A histidine on one strand of a Clostridium acetyltransferase sits at the heart of this binding site, where all three CDR loops of a nanobody converge. Elsewhere the site offers a hydrophobic patch, several charged side chains and a helix bearing a tryptophan. The structures here are computed, and every effect on binding is a call made from a model's assessment of the interface, not a measurement.

The target sequence: MAEIKEGNHKFYIGADEDNIKAVVTYMDSGENNIILDHTFVSPELRGKNIGQQLVKRVVDFARQHNKKIIPQCWFAEEEFVSHKEYEDVWFK

The starting nanobody: QVQLQESGGGLVQAGGSLRLSCAASGSDFELIIVDWDRQAPGKQRELVATIELEGETRYADSVKGRFTISRDNAKNTVYLQMNSLKPEDTAVYYCNALVIDSSGRFDTYWGQGTQVTVSS

Here is the predicted structure of the unmutated complex.
């Protein structure tokens, strides 16, 4: 079973950071925010809600570190729109 | 390490056209997702257009039908063709990219931005 791992400014599925099959990336935006800038899922992993799981992992990270998320990726923005439980970390 | 360089900005009259370029340089990399963003004075940065490696594109509603994103993989360059420009399109335009290197490592890179000014 694929496990989401933490890398440098990313969360990913893959054997290690040199063998990534799916990834979400972020960058720091000041002290209290992160920008979720890309979500990528390899074609062989599509249709398995991997993208949704990656976005949730960023949400969990933001909650743990008292940060807000600026979704700068349309997939992520659509996830935030459709999940009102993410409102606590959504920087609008 | 990859660097992104925007170019093609400038002053143009309303109704005119500009073509922005985002040139990527470095060794042994591939552009997976490239975005154009823009930021006008006093406004938040907004996503304008996206192109993925497989050629799929998406646009903000405010630019659909006027802007076209395209890529030239041989030159590692992504373009934003901007037609029927309006004063509301005035902003600094940024490119950013999710990049994979030859070892399979993913990283995101951002350009410095290029100013577009549309006068009436």
């Amino acid at each position: 079973m694929a496990e989401i791992k933490e890398g440098n400014h990313k969360f990913y599925i893959g054997a290690d950071e040199d063998n990534i099959k799916a990834v979400v990336t972020y960058m720091d935006s000041g002290e209290n925010n992160i920008i979720l800038d890309h979500t990528f899922v390899s074609p062989e992993l599509r249709g398995k809600n991997i993208g949704q799981q990656l976005v949730k992992r960023v949400v969990d990270f933001a909650r743990q570190h008292n940060k807000k998320i600026i979704p700068q990726c349309w997939f992520a923005e659509e996830e935030f729109v459709s999940h009102k439980e993410y409102e606590d970390v959504w920087f609008k | 390490q990859v660097q992104l360089q925007e170019s093609g900005g400038g002053l143009v009259q309303a109704g005119g056209s500009l073509r922005l370029s985002c040139a990527a340089s470095g060794s042994d990399f591939e552009l997976i997702i490239v975005d154009w963003d823009r930021q006008a004075p006093g406004k938040q940065r907004e996503l304008v257009a996206t192109i993925e490696l497989e050629g799929e594109t998406r646009y903000a509603d405010s630019v659909k039908g006027r802007f076209t994103i395209s890529r030239d993989n041989a030159k590692n360059t992504v373009y934003l063709q901007m037609n029927s420009l309006k004063p509301e399109d005035t902003a600094v335009y940024y490119c950013n990219a999710l990049v994979i290197d030859s070892s399979g490592r993913f990283d995101t890179y951002w350009g410095q931005g290029t100013q577009v000014t549309v006068s009436s």

Residues are numbered sequentially along each chain, not by an antibody scheme, and the central histidine is the target's His38. Each variant edits the reference, meaning the best nanobody so far.

What does Asp107Leu do to CDR3, where the aspartate forms a salt bridge with the target's Lys10? The edit is predicted to be deleterious. Leucine finds no lasting partner, and the binder also loses Arg105's salt bridge to Glu17 and Thr108's hydrogen bond to His38, although its Leu47 gains contact with Gln72. The charge pair probably helps position the loop.

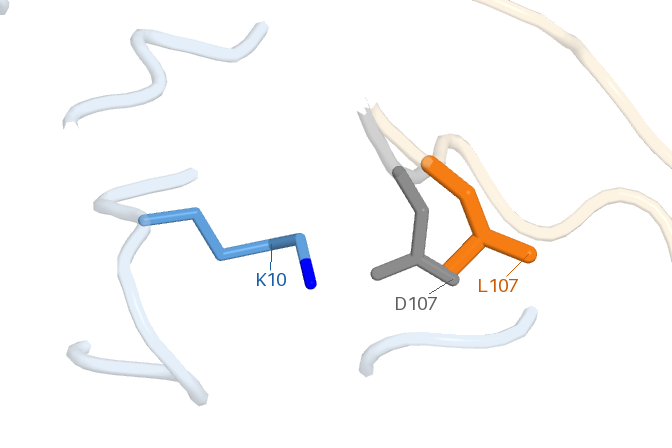
Asp107Leu beside the target's Lys10, with the old side chain in gray, the new one in orange and the target in blue. Here and below, any dashes link polar atoms that lie close in one sampled model; some don't hold up in repeat predictions, and the text doesn't count them.

How about Ile100Val, at a CDR3 position with no stable hold on the target? This variant comes out ahead in the prediction and becomes the reference. Valine makes no consistent contact either, so the contacts don't explain the gain.

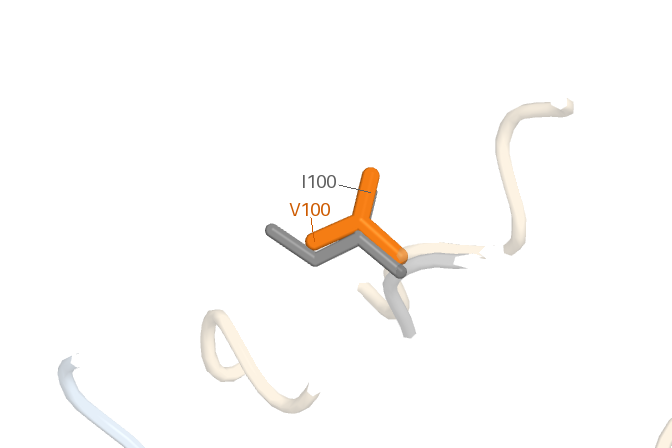
Ile100Val, with no target residue near enough to draw.

Can Asp107Trp trade the salt bridge to the target's Lys10 for a large aromatic ring? The calculation disfavors it. Tryptophan never settles against the target, and the binder's Thr108 now rests on Thr25 but loses its hydrogen bonds to that residue and His38. As with leucine, the missing negative charge is the likely cause.

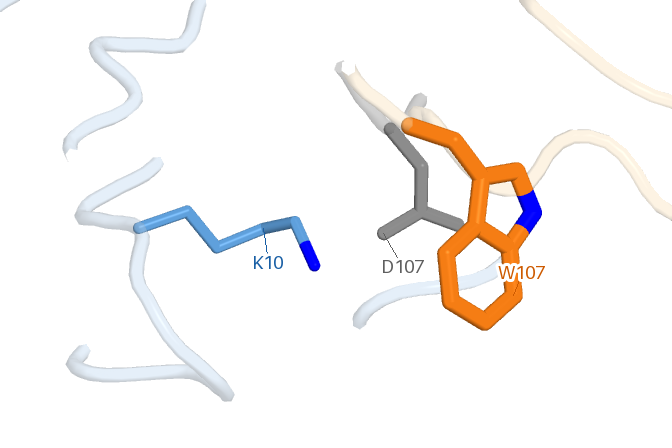
Asp107Trp and the target's Lys10.

The binder's Thr108, in CDR3, hydrogen-bonds to the target's Thr25 and His38 and lies against Asp37, so what follows from Thr108Arg? It comes out far behind in the prediction. Arginine touches Met27, Asp37 and His38 and even forms a salt bridge with Asp37, but the threonine's hydrogen bonds are gone. This spot appears to suit a small hydroxyl group better than a long, charged chain.

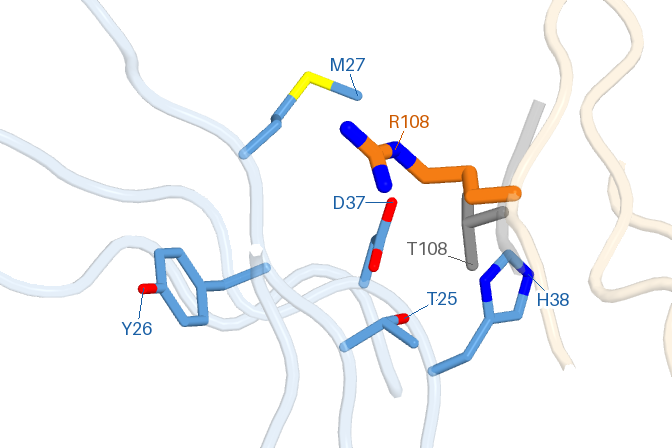
Thr108Arg among the target's Thr25, Met27, Asp37 and His38.

What happens with Phe106Asn, which replaces a CDR3 ring nestled against the target's Ile20, Val23 and Phe40? It is predicted to be strongly deleterious. Asparagine still reaches Ile20 and Val23 but loses Phe40. A small polar amide is presumably a poor cover for this hydrophobic patch.

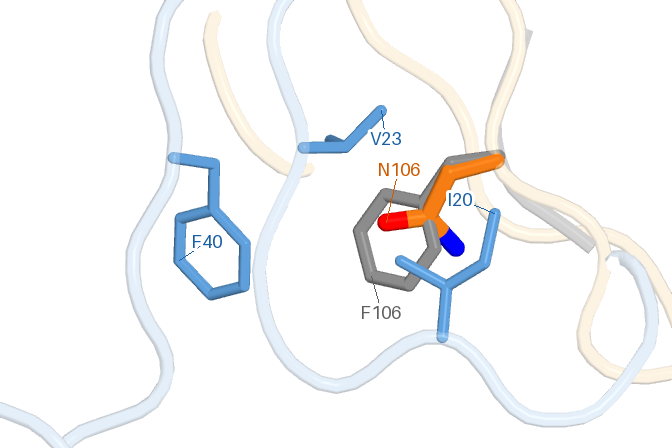
Phe106Asn with the target's Ile20, Val23 and Phe40.

Over in CDR2, Arg58 lies against the target's Trp74 and pairs with Glu78, so how does Arg58Leu fare? The calculation strongly disfavors it. Leucine keeps the tryptophan contact but cannot form the salt bridge, which suggests that hydrophobic contact alone is not enough at this helix.

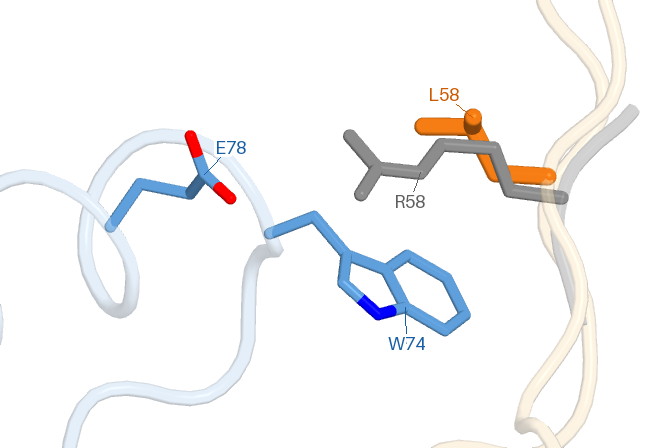
Arg58Leu next to the target's Trp74 and Glu78.

Does Ile33Val matter, given that this CDR1 isoleucine leans on the target's His38? The variant comes out behind in the prediction. Valine still touches His38, so the contacts offer no clear explanation, though a side chain one carbon smaller may fit less snugly.

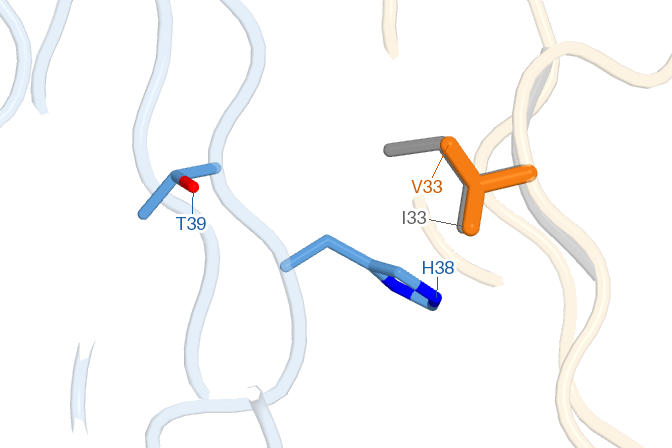
Ile33Val near the target's His38 and Thr39.

What of Thr108Ser, which takes a methyl group from the threonine bonded to the target's Thr25 and His38? It is predicted to be beneficial and joins Ile100Val in the reference. Serine hydrogen-bonds to Asp37 and His38 while resting against Thr25, and the binder's Asn96 switches its hydrogen bond from His38 to Asp37. Unlike arginine, serine keeps the hydroxyl, and its smaller size may let that group turn toward the aspartate.

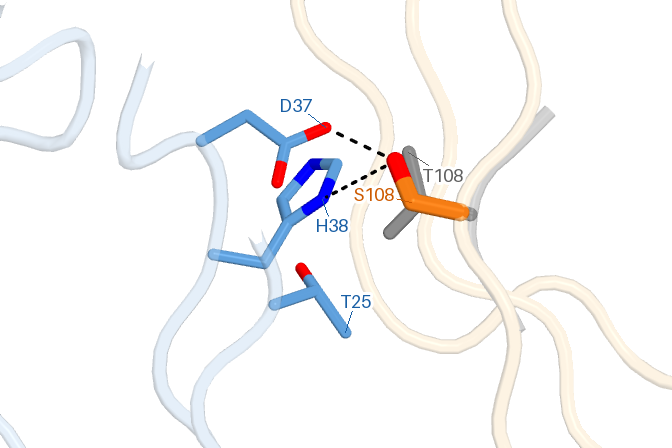
Thr108Ser with the target's Thr25, Asp37 and His38.

How does the interface take Asp35Arg, a charge reversal at a CDR1 residue that hydrogen-bonds to the target's His38? It is disfavored by the calculation. Arginine bonds instead to the backbone of Asp37 and Gln72 and lies along Gln72. Elsewhere in the binder, Trp110 gains a hydrogen bond to Asp37, but Asn96 loses its own and Ser108 loses its bond to His38. Disturbing the network around the histidine seems to cost more than the new bonds return.

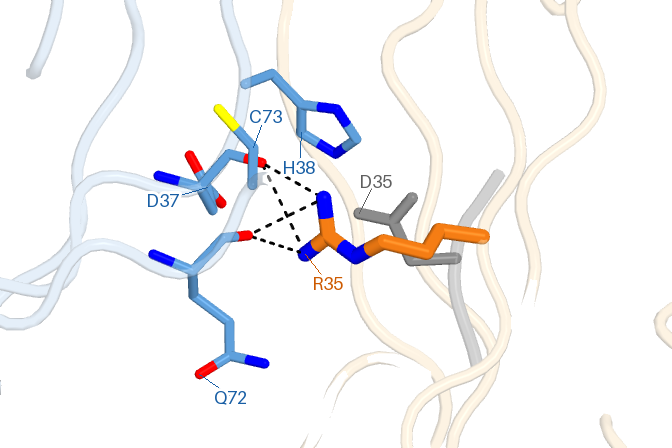
Asp35Arg among the target's Asp37, His38, Gln72 and Cys73.

What comes of Leu53Val, at a CDR2 position without a regular target contact? It is predicted to be neutral, and the reference keeps leucine. Valine is equally unengaged, which fits a position that contributes little to the interface.

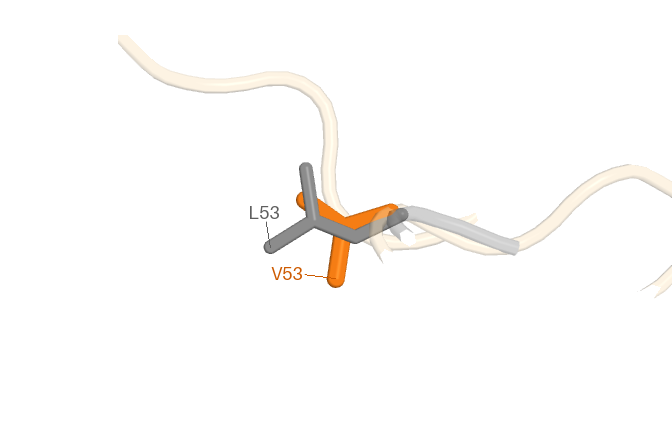
Leu53Val, with no target residue within drawing range.

Can Arg58Ile put a beta-branched side chain in place of the arginine that meets the target's Trp74 and Glu78? This variant falls behind in the prediction. Like leucine, isoleucine holds on to Trp74 and gives up the salt bridge, again pointing to the charge. The contacts don't show why its penalty is milder.

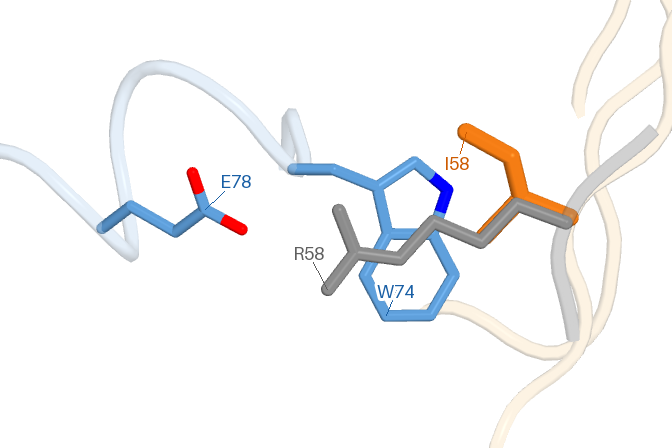
Arg58Ile beside the target's Trp74 and Glu78.

Thr50 in CDR2 also sits against the target's Trp74, so what does Thr50Arg bring? The edit is predicted to be deleterious. Arginine only grazes Asp37, His38, Gln72, Cys73 and Trp74. In the binder's framework, Gln44 loses its hydrogen bond to the Lys92 backbone and Leu47 loses contact with Cys73, so the extra bulk may be nudging the two surfaces apart.

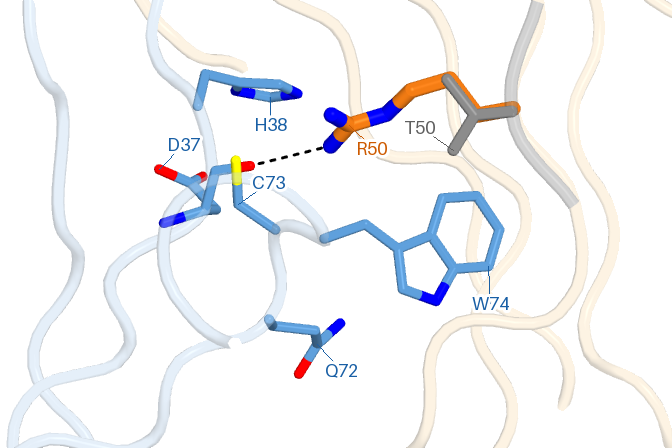
Thr50Arg with the target's Asp37, His38, Gln72, Cys73 and Trp74.

Is there any effect from Asp101Ser, which removes a CDR3 charge that has no steady partner on the target? The calculation favors it, and it is carried into the reference. Serine has no steady partner either, but the binder's nearby Gly104 gains a backbone-to-backbone hydrogen bond with the target's Ile20. The benefit may therefore be indirect, coming from how the loop settles.

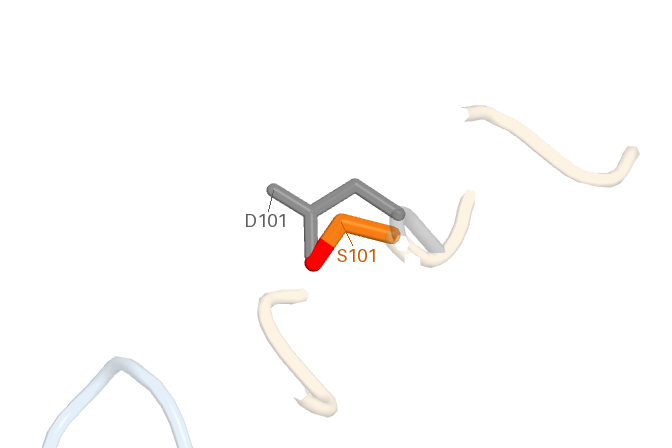
Asp101Ser, with no target residue close enough to show.

Where does Arg58Lys land, with an amine replacing the guanidinium group beside the target's Trp74 and Glu78? It comes out level in the prediction, so arginine stays. Lysine preserves both the tryptophan contact and the salt bridge. Taken with leucine and isoleucine, this suggests that the position needs a positive charge on a long side chain.

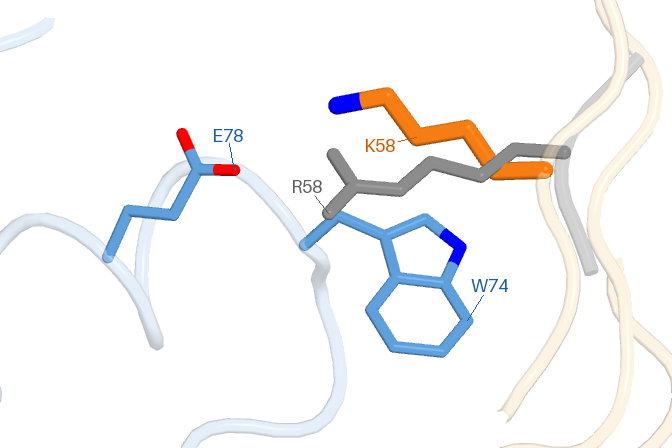
Arg58Lys and the target's Trp74 and Glu78.

What about Leu98Met, where the CDR3 leucine touches both His38 and Phe40 of the target? The calculation disfavors this one. Methionine keeps His38 and reaches Val23 and Thr25, but lets go of Phe40. The branched leucine probably fits against the two rings better than a flexible, linear chain does.

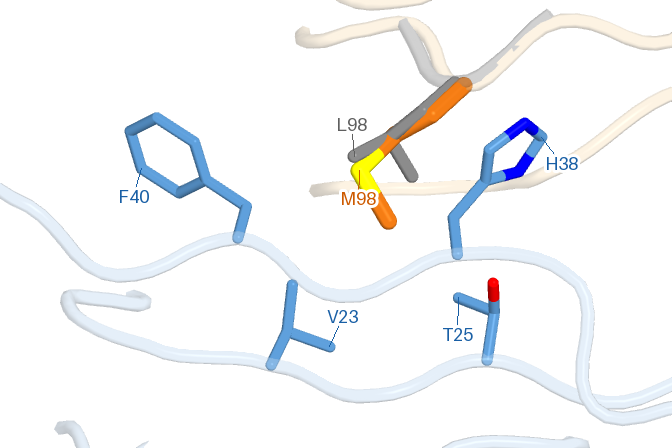
Leu98Met among the target's Val23, Thr25, His38 and Phe40.

How does Phe106Tyr fare, given that the ring covers the target's Ile20, Val23 and Phe40 while its backbone bonds to Lys10? It is predicted to be neutral and is not adopted. Tyrosine reproduces all of those contacts. Set against asparagine, it suggests that the ring is what counts and that an added hydroxyl is tolerated.

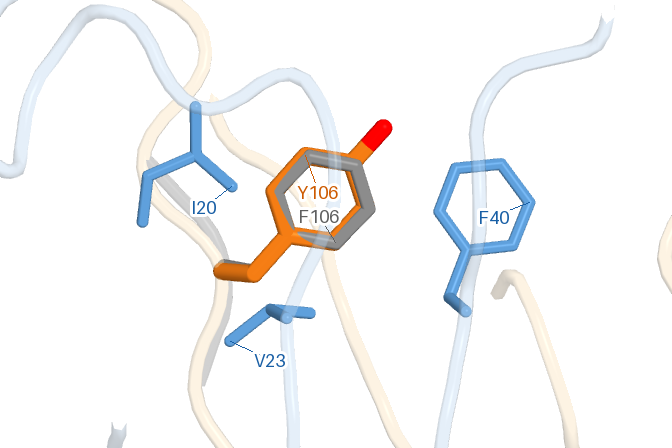
Phe106Tyr against the target's Ile20, Val23 and Phe40.

What does Gly104Asn change, at the CDR3 glycine whose backbone bonds to that of the target's Ile20? The prediction is essentially unchanged, and glycine remains. Asparagine keeps the bond and adds a contact with the target's Asn19, apparently of little value. The useful interaction here seems to belong to the main chain.

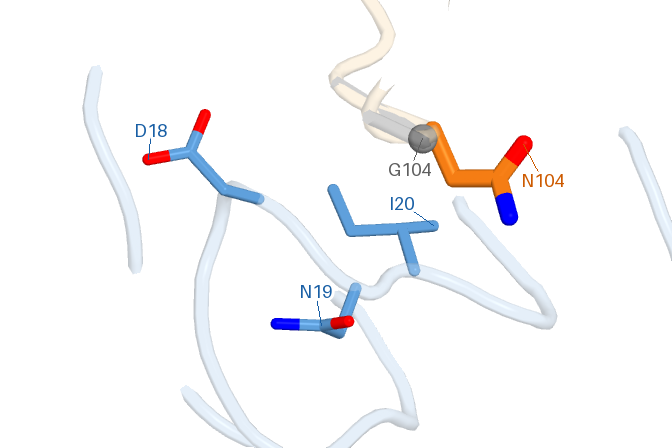
Gly104Asn near the target's Asp18, Asn19 and Ile20.

The best design overall is Ile100Val/Asp101Ser/Thr108Ser. It comes out far ahead of the starting nanobody in the prediction, and its interface is modelled with confidence.

Its sequence: QVQLQESGGGLVQAGGSLRLSCAASGSDFELIIVDWDRQAPGKQRELVATIELEGETRYADSVKGRFTISRDNAKNTVYLQMNSLKPEDTAVYYCNALVVSSSGRFDSYWGQGTQVTVSS

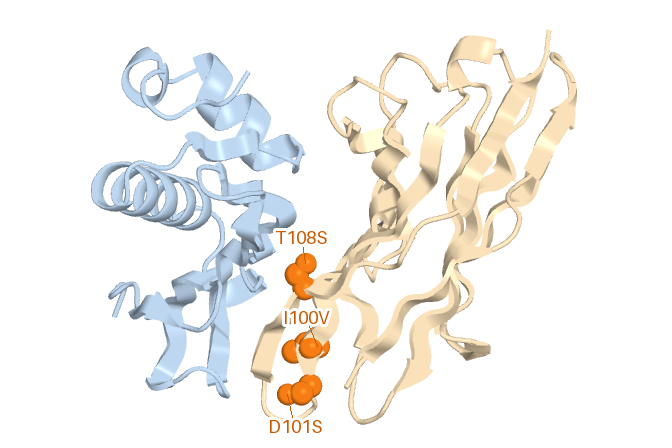
The final complex, with the target in pale blue, the binder in pale orange and the side chains of Ile100Val/Asp101Ser/Thr108Ser as orange spheres.

Against this target, the predictions favor compact polar side chains around His38 and Asp37. In the final model, the binder's Asp35 hydrogen-bonds to the histidine, and Asn96 and Ser108 bond to both residues. Beside them, the calculation prefers a close hydrophobic fit: isoleucine over valine at 33, leucine over methionine at 98, and phenylalanine or tyrosine at 106 to cover the target's Ile20, Val23 and Phe40.

Farther out, it favors matched charges, with the binder's Asp107 facing Lys10 and arginine or lysine at 58 facing Glu78 alongside Trp74. It also favors valine at 100 and serine at 101, although neither holds the target directly. The edits to avoid, by these predictions, are those that swap either salt bridge for a hydrophobic side chain, give up contact with the target's Phe40, or put a bulky arginine at binder position 35, 50 or 108.